Interviewer: What surface of the target does this nanobody cover?

Designer: It covers an acidic stretch of strand and loop on oxaloacetate decarboxylase from Vibrio cholerae. The structures here are computed models, so every effect on binding is a prediction and none is a measurement.

Interviewer: The target sequence is: MKVDGVVYDVEVGSQGQLTSVVPAGQKAAPKLAVATPTQGAEAVAAPLAGTIFKIQVEQGDEVAEGDVLIVLEAMKMETEIRAARSGVIQELHVKEGDSVRVGASLLSLA

The starting nanobody is: QVQLVESGGGLVQAGGSLRLSCTASGRTFSLRQVAWFRQAPGKERDRVSAIDFTLDDPWYHDSVKGRFTISRDNAKNTVYLQMNSLKPEDTAVYYCAAKLPRPSGGRRMRYYWGQGTQVTVSS

Computed backbone of the complex, before any changes:
């Protein structure tokens, strides 16, 4: 007997399963930037164009609100890209030394 | 393995101050980050302050900025949270948490947690 975790409504008499398939606070990742399908992951985007100076995290790392994820260098200034919430790093989409444009997906967080 | 022990919690009237301490021990050679989290009944555990030893400045959540100060004493492997101008909404269990430097072999970084110390602020 298959148990549908939290995927489907119990209209077919299944075991009180809720229909939510996405925990609160998660969003789908942008398709163009993700090599692995990531349901509920949130993309962290570049707020301005620049060069990736430092990457402080790797796939699988646990982060909390305020943790610095990436340091972006633009116009001879460093901008710290910080986690907006707690989560686990799902994918890194950039490497140190990469140039990025505004809105480029830097990593995904779930 | 690292062990974290919090102390300094207690009951205090609104407007008062407390200083929390977090002492690290065990086989830890060094730490990457020490943070304070808090959890009120029925709420998620939120980070209130952190020192990342690779960065210049401590981090503070907006709700405590200007009232709380995090500091460290490297000789004692101890991090402090000075909490001033306490409010009833600061009532929570306060947890010390730490991240170790990334181990060789690429293992993920994660928080290691203390047991927590209760802070209660009465009006």
């Amino acid at each position: 007997m298959k148990v549908d975790g939290v995927v489907y409504d119990v209209e077919v008499g299944s075991q009180g399963q809720l229909t939510s398939v996405v925990p609160a606070g998660q969003k789908a990742a942008p398709k163009l930037a993700v090599a692995t399908p990531t349901q509920g992951a949130e993309a962290v985007a570049a707020p301005l164009a620049g060069t990736i100076f430092k990457i402080q995290v790797e796939q699988g790392d646990e982060v909390a609100e305020g943790d610095v994820l990436i340091v972006l260098e633009a116009m001879k200034m460093e901008t710290e890209i910080r986690a907006a919430r707690s989560g686990v790093i799902q994918e890194l989409h950039v490497k140190e030394g990469d140039s990025v444009r505004v809105g480029a997906s830097l990593l995904s967080l779930a | 393995q690292v062990q974290l022990v919090e102390s300094g919690g207690g009951l205090v009237q609104a407007g008062g101050s407390l200083r929390l301490s977090c002492t690290a021990s065990g086989r830890t050679f060094s730490l990457r980050q020490v943070a304070w989290f808090r959890q009120a009944p029925g709420k998620e555990r939120d980070r209130v302050s952190a020192i990342d030893f690779t960065l210049d400045d401590p981090w503070y959540h907006d709700s405590v900025k200007g009232r709380f100060t995090i500091s460290r004493d490297n000789a004692k492997n101890t991090v402090y949270l000075q909490m001033n101008s306490l409010k009833p909404e600061d009532t929570a269990v306060y947890y010390c948490a730490a991240k170790l430097p990334r181990p060789s072999g690429g293992r993920r970084m994660r928080y290691y947690w203390g047991q927590g110390t209760q802070v209660t602020v009465s009006s």

With each chain numbered sequentially, rather than by an antibody scheme, how do they meet?

Designer: In the binder's CDR3, Met109 and Tyr111 hydrogen-bond through their backbones to target Asp61 and Glu62. Binder Gln33, Arg47 and Lys99 converge on target Asp67, while binder Phe37 and Trp59 cover the loop from Ala64 to Gly66. This design is our first baseline.

Interviewer: What happens with p.Gln33Arg/p.Thr54Val/p.Arg110Tyr, one mutation in each CDR?

Designer: Predicted binding is greatly reduced, and the variant has no reliable pose. In the baseline, Gln33 hydrogen-bonds to target Asp67, while Thr54 and Arg110 only graze target Gln56 and Glu62. Arginine might crowd Asp67, but the three effects cannot be separated.

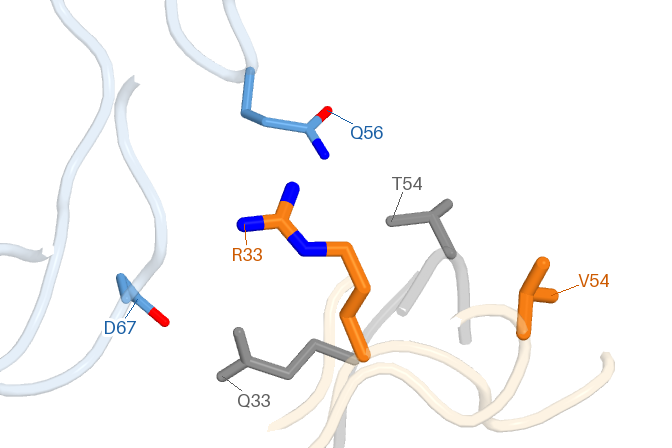
Mutations p.Gln33Arg/p.Thr54Val are laid onto the baseline pose near target Gln56 and Asp67, with old side chains gray, new ones orange and target residues blue. In every panel, a dashed line is a polar contact in that particular model; the text counts only contacts that most of the models share.

Interviewer: And p.Arg32Lys, in CDR1?

Designer: This is predicted to impair binding severely. Arg32 hydrogen-bonds to target Gln56, and with lysine the model cannot place the binder confidently. The charge is retained, so arginine's reach or shape may matter, though one bond hardly explains so large an effect.

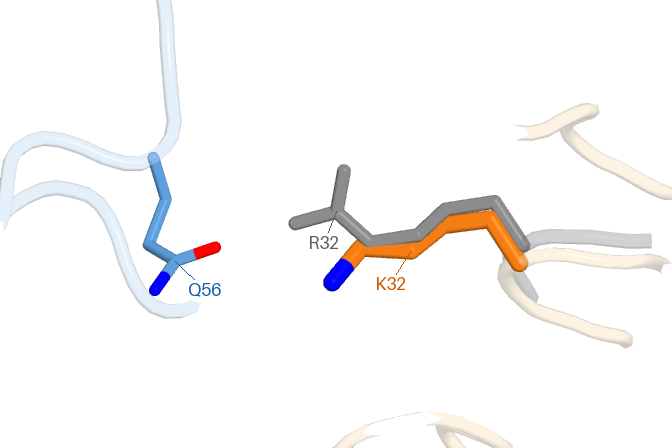
Mutation p.Arg32Lys is shown beside target Gln56.

Interviewer: How does p.Ser30Trp/p.Asp56Thr/p.Arg108Ser fare?

Designer: It is predicted to improve binding and becomes the baseline. Binder positions 30 and 56 have no lasting target contact before or after, and Ser108 rests against target Gly60 as arginine did. Elsewhere, binder Arg110 gains a hydrogen bond to the Gly60 backbone, while Arg102 loses its salt bridges to target Glu58 and Asp61. CDR3 may sit better this way, and removing Asp56 could ease repulsion from an acidic target, but no single mutation can take the credit.

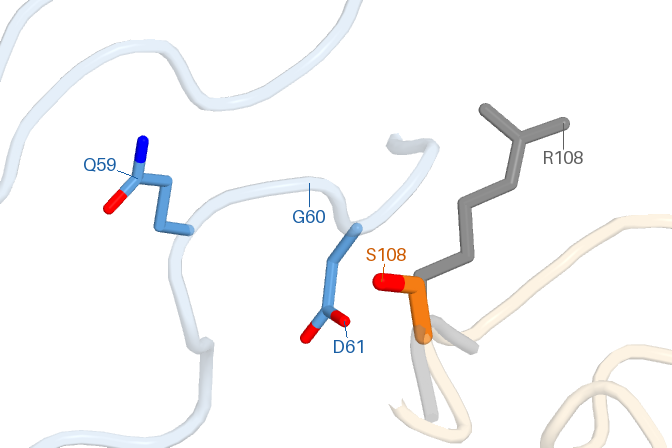
Mutation p.Arg108Ser is shown with target Gln59, Gly60 and Asp61.

Interviewer: What about p.Tyr111Phe, in CDR3?

Designer: The mutation is predicted to stabilize the complex, so it joins the baseline. Phenylalanine keeps the backbone hydrogen bond to target Glu62 and the packing against Glu62, Val63 and Ala64, giving up only the hydrogen bond to Asp67. Burying a hydroxyl means stripping away its water, and with Asp67 already well supplied with partners, that cost may outweigh the bond.

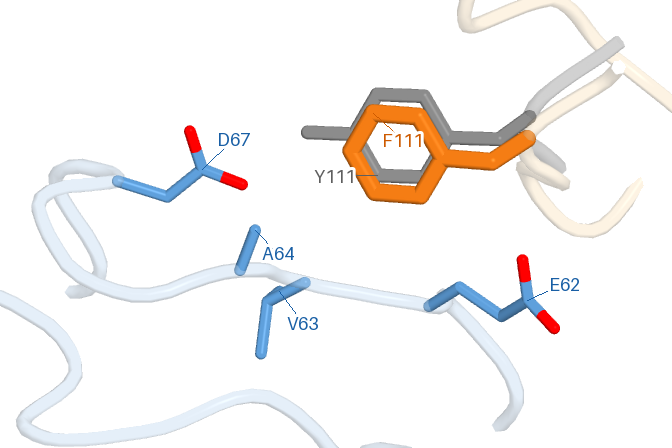
Mutation p.Tyr111Phe is shown with target Glu62, Val63, Ala64 and Asp67.

Interviewer: What does p.Arg110Asn do next door?

Designer: Predicted binding is sharply reduced. Asparagine still lies against target Glu62 but loses arginine's hydrogen bond to the Gly60 backbone. It is probably too short to reach, and it also removes a positive charge beside an acidic strand.

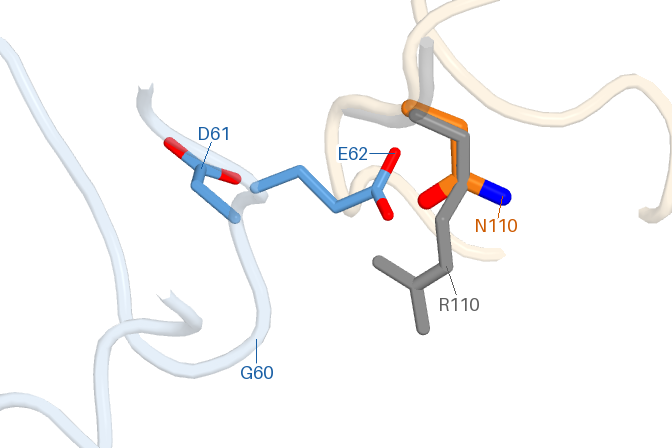
Mutation p.Arg110Asn is shown with target Gly60, Asp61 and Glu62.

Interviewer: And p.Lys99His, at the start of CDR3?

Designer: It is predicted to destabilize the complex greatly, leaving no dependable pose. Lys99 both hydrogen-bonds to the target's Glu62 backbone and forms a salt bridge with Asp67. Histidine is shorter, stiffer and mostly neutral, so it is unlikely to do both jobs.

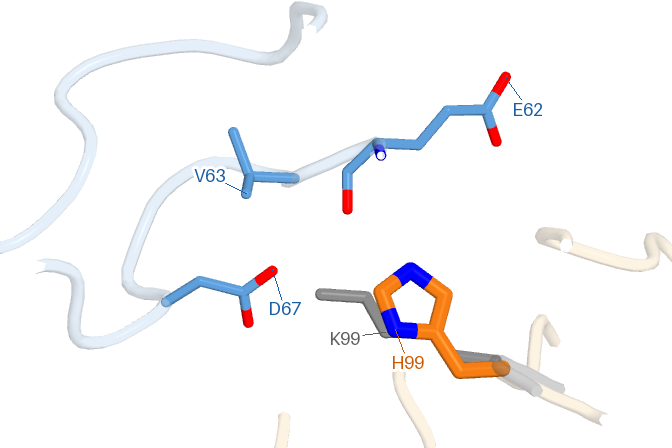
Mutation p.Lys99His is laid onto the baseline pose near target Glu62, Val63 and Asp67.

Interviewer: Where does p.Leu55Ile/p.Lys99Arg/p.Ser108Gly land?

Designer: Far below the baseline in predicted binding. Arg99 keeps the bond to target Glu62 but loses the Asp67 salt bridge. Gly108 only brushes target Gly60 and Asp61, and binder Arg110 comes away from Glu62. Ile55 sits more closely on target Val68 than leucine did, which is not enough. Positive charge alone seems not to secure the salt bridge, although the blame may be shared.

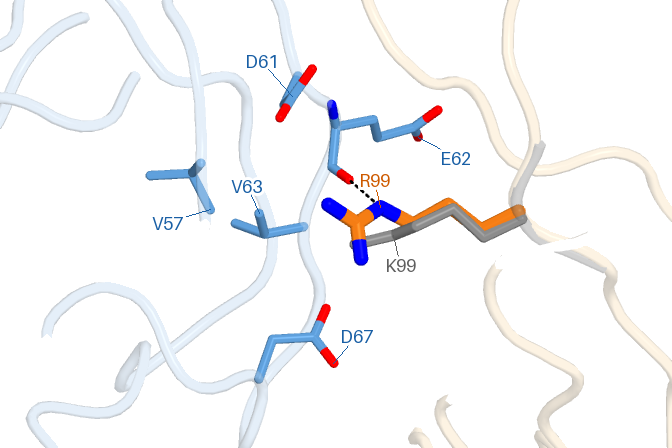
Mutation p.Lys99Arg is shown with target Asp61, Glu62, Val63 and Asp67.

Interviewer: What comes of p.Thr54Val/p.Ser108Gly/p.Met109Ala?

Designer: Together they are predicted to impair binding heavily. Ala109 retains the backbone bonds to target Asp61 and Glu62 but loses methionine's packing on Asp61, and Gly108 merely skims the stretch from Glu58 to Asp61. Position 54 has no steady contact either way. Binder Arg107 gains a hydrogen bond to target Gln59, but that apparently cannot offset the thinner packing.

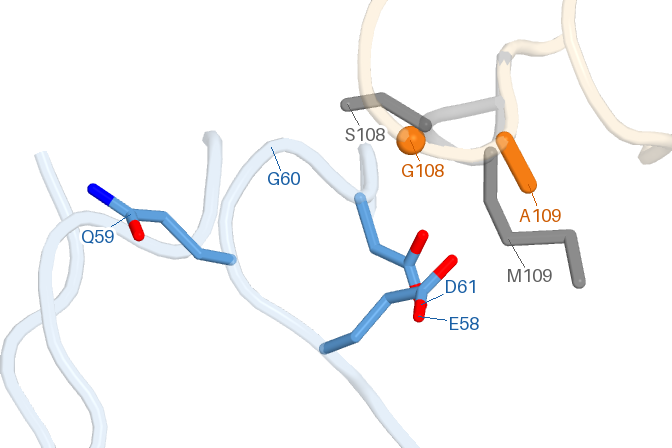
Mutations p.Ser108Gly/p.Met109Ala are shown by target Glu58 through Asp61, with the old binder laid onto the new pose.

Interviewer: And p.Leu55Ile/p.Ser108Gly/p.Met109Ala?

Designer: Predicted binding is reduced, though less drastically. The CDR3 pair again keeps its backbone bonds and loses packing, while Ile55 settles against target Val68. That contact, or retaining Thr54, may soften the loss. Both variants suggest that backbone pairing needs side-chain support, but neither separates position 108 from 109.

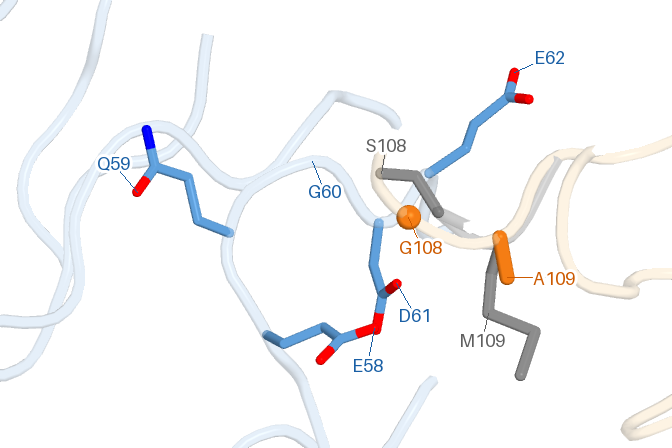
Mutations p.Ser108Gly/p.Met109Ala are shown with target Glu58 through Glu62.

Interviewer: How about p.Arg32Val/p.Ser108Ile/p.Phe111Trp?

Designer: This set is predicted to destabilize the complex severely, and no convincing pose emerges. In the baseline, Arg32 now only grazes target Gln56, Ser108 meets Gly60, and Phe111 lies over Glu62 to Ala64. Tryptophan may be too large there, but either other mutation could be responsible.

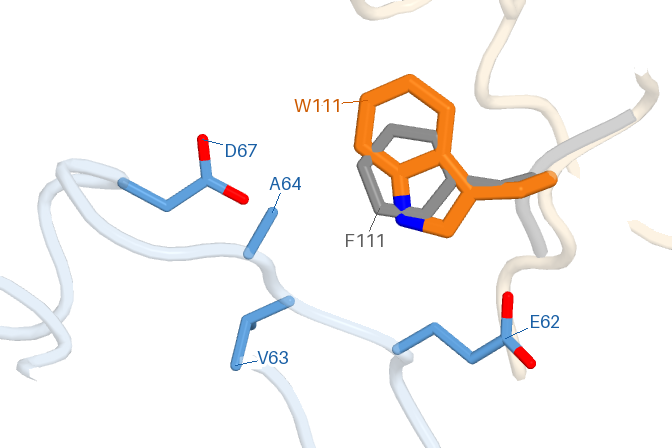
Mutation p.Phe111Trp is laid onto the baseline pose near target Glu62, Val63, Ala64 and Asp67.

Interviewer: What does p.Arg110Lys give?

Designer: It is predicted to impair binding, though less than asparagine does. Lysine stays against target Glu62 but also loses the Gly60 backbone bond, and the baseline stays ahead even though binder Arg102 regains its salt bridges to target Glu58 and Asp61. I infer that length and charge help at position 110, while arginine's guanidinium group supplies the extra bond.

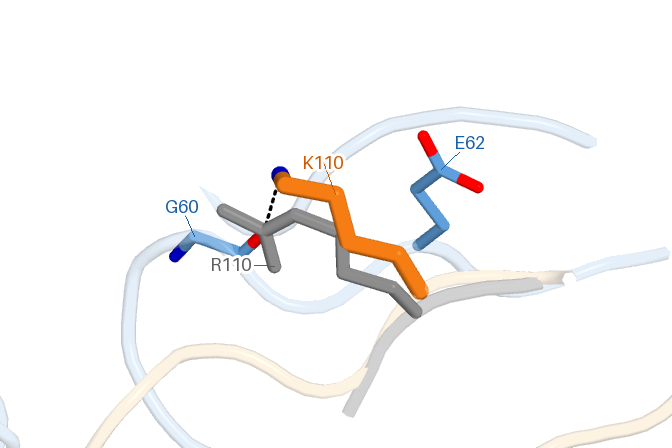
Mutation p.Arg110Lys is shown by target Gly60 and Glu62, with the old binder laid onto the new pose.

Interviewer: And p.Ser108Glu?

Designer: Predicted binding is much reduced. Glutamate still touches target Gly60, but the pose shifts: binder Arg110 loses its packing on Glu62, while Arg107 forms a salt bridge with Glu58. A negative charge near target Glu58 and Asp61 plausibly pushes the loop out of place.

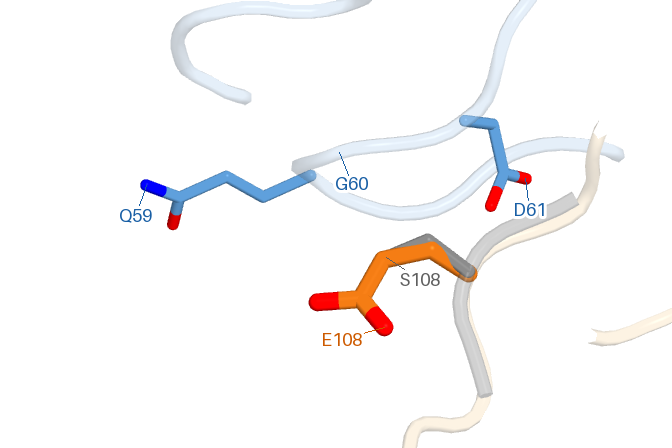
Mutation p.Ser108Glu is shown with target Gln59, Gly60 and Asp61.

Interviewer: What is the result for p.Gln33Leu/p.Leu55Tyr/p.Phe111Asn?

Designer: The variant is predicted to impair binding greatly, and its placement is uncertain. Leucine cannot make Gln33's hydrogen bond to target Asp67, and asparagine lacks the ring that covers Glu62 to Ala64. Tyrosine adds bulk where Leu55 lightly touches target Gln56 and Val68. Any of these could contribute.

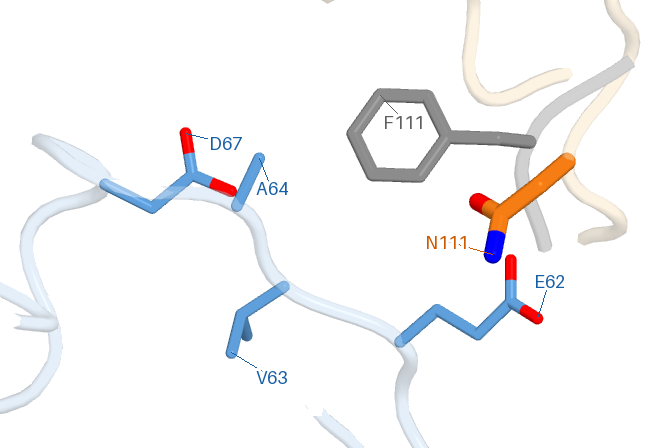
Mutation p.Phe111Asn is laid onto the baseline pose near target Glu62, Val63, Ala64 and Asp67.

Interviewer: How does p.Leu55Ile/p.Trp59Leu/p.Ser108Gln compare?

Designer: It is predicted to destabilize the complex considerably. Ile55 contacts target Val68, and Gln108 adds a hydrogen bond to the Gln59 backbone while staying on Gly60. However, Leu59 only brushes target Gly66 and Arg82, where tryptophan covered Glu65 and Gly66. Binder Asp52 also ends up near target Asp67, bringing like charges together. Those costs seem to outweigh the new contacts.

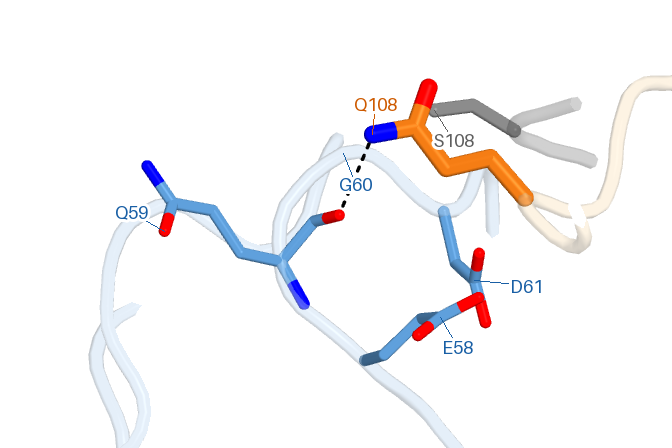
Mutation p.Ser108Gln is shown with target Glu58, Gln59, Gly60 and Asp61.

Interviewer: What about p.Trp59Ala alone, in CDR2?

Designer: Predicted binding is drastically reduced, with no trustworthy pose. Target Gly66 has no side chain, so a flat ring can lie close against the backbone there and at Glu65. Alanine offers almost none of that surface, and this single change supports the idea that the ring matters.

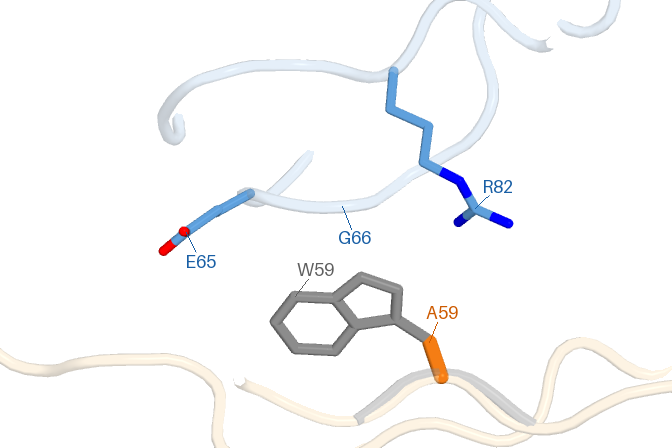
Mutation p.Trp59Ala is laid onto the baseline pose near target Glu65, Gly66 and Arg82.

Interviewer: And p.Leu55Val/p.Ser108Gly/p.Arg110Leu?

Designer: These are predicted to impair binding severely, and the model finds no clear placement. Leucine cannot reproduce Arg110's bond to target Gly60, glycine removes the serine side chain beside it, and valine shortens a residue already at the fringe of the interface. The result fits the other changes at position 110 without isolating it.

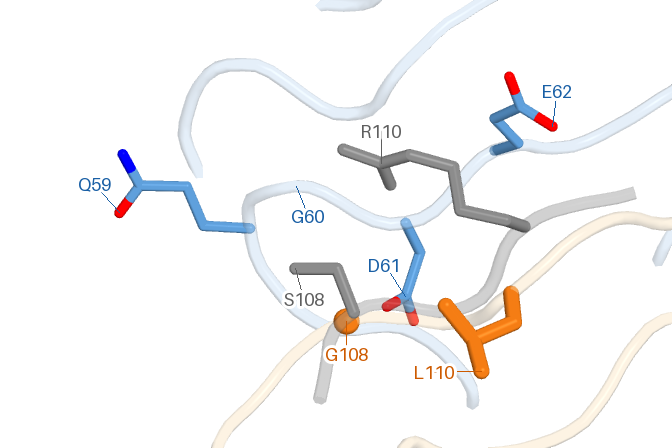
Mutations p.Ser108Gly/p.Arg110Leu are laid onto the baseline pose near target Gln59 through Glu62.

Interviewer: Which design comes out best overall?

Designer: The one carrying p.Ser30Trp/p.Asp56Thr/p.Arg108Ser/p.Tyr111Phe. Its predicted binding is greatly improved over the start, and its interface is modeled with confidence.

Its sequence is: QVQLVESGGGLVQAGGSLRLSCTASGRTFWLRQVAWFRQAPGKERDRVSAIDFTLTDPWYHDSVKGRFTISRDNAKNTVYLQMNSLKPEDTAVYYCAAKLPRPSGGRSMRFYWGQGTQVTVSS

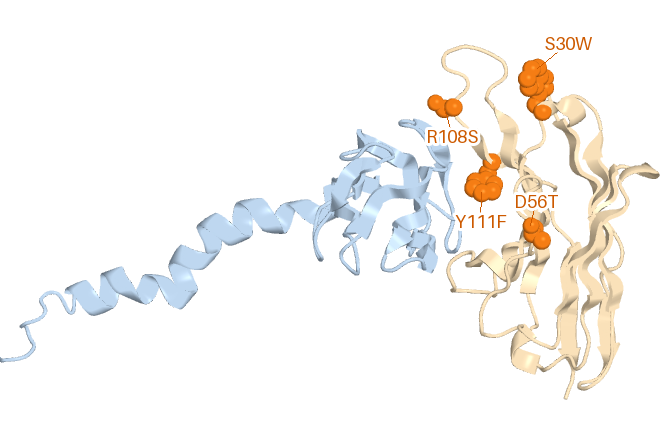
The final complex is shown with the target pale blue, the binder pale orange and the side chains that differ from the start as orange spheres.

Interviewer: So what does this target want from a binder?

Designer: The predictions favor a CDR3 whose backbone pairs with target Asp61 and Glu62. Around that pairing, the best design has a small, neutral serine at 108, methionine at 109 against Asp61, arginine at 110 reaching Gly60, and phenylalanine at 111 over Glu62 to Ala64. They also favor lysine at binder position 99, linking Glu62 and Asp67, and tryptophan's broad ring at 59 over Glu65 and Gly66. Binder Gln33, Phe37 and Arg47 complete the interface, though none is tested alone, and Arg32 seems worth keeping despite its light contact.

The predictions argue against an acidic residue at 108, against shrinking 59 or the 108–109 pair, and against assuming that lysine and arginine are interchangeable. Even on this acidic surface, they favor well-placed packing and backbone bonds over simply collecting more salt bridges.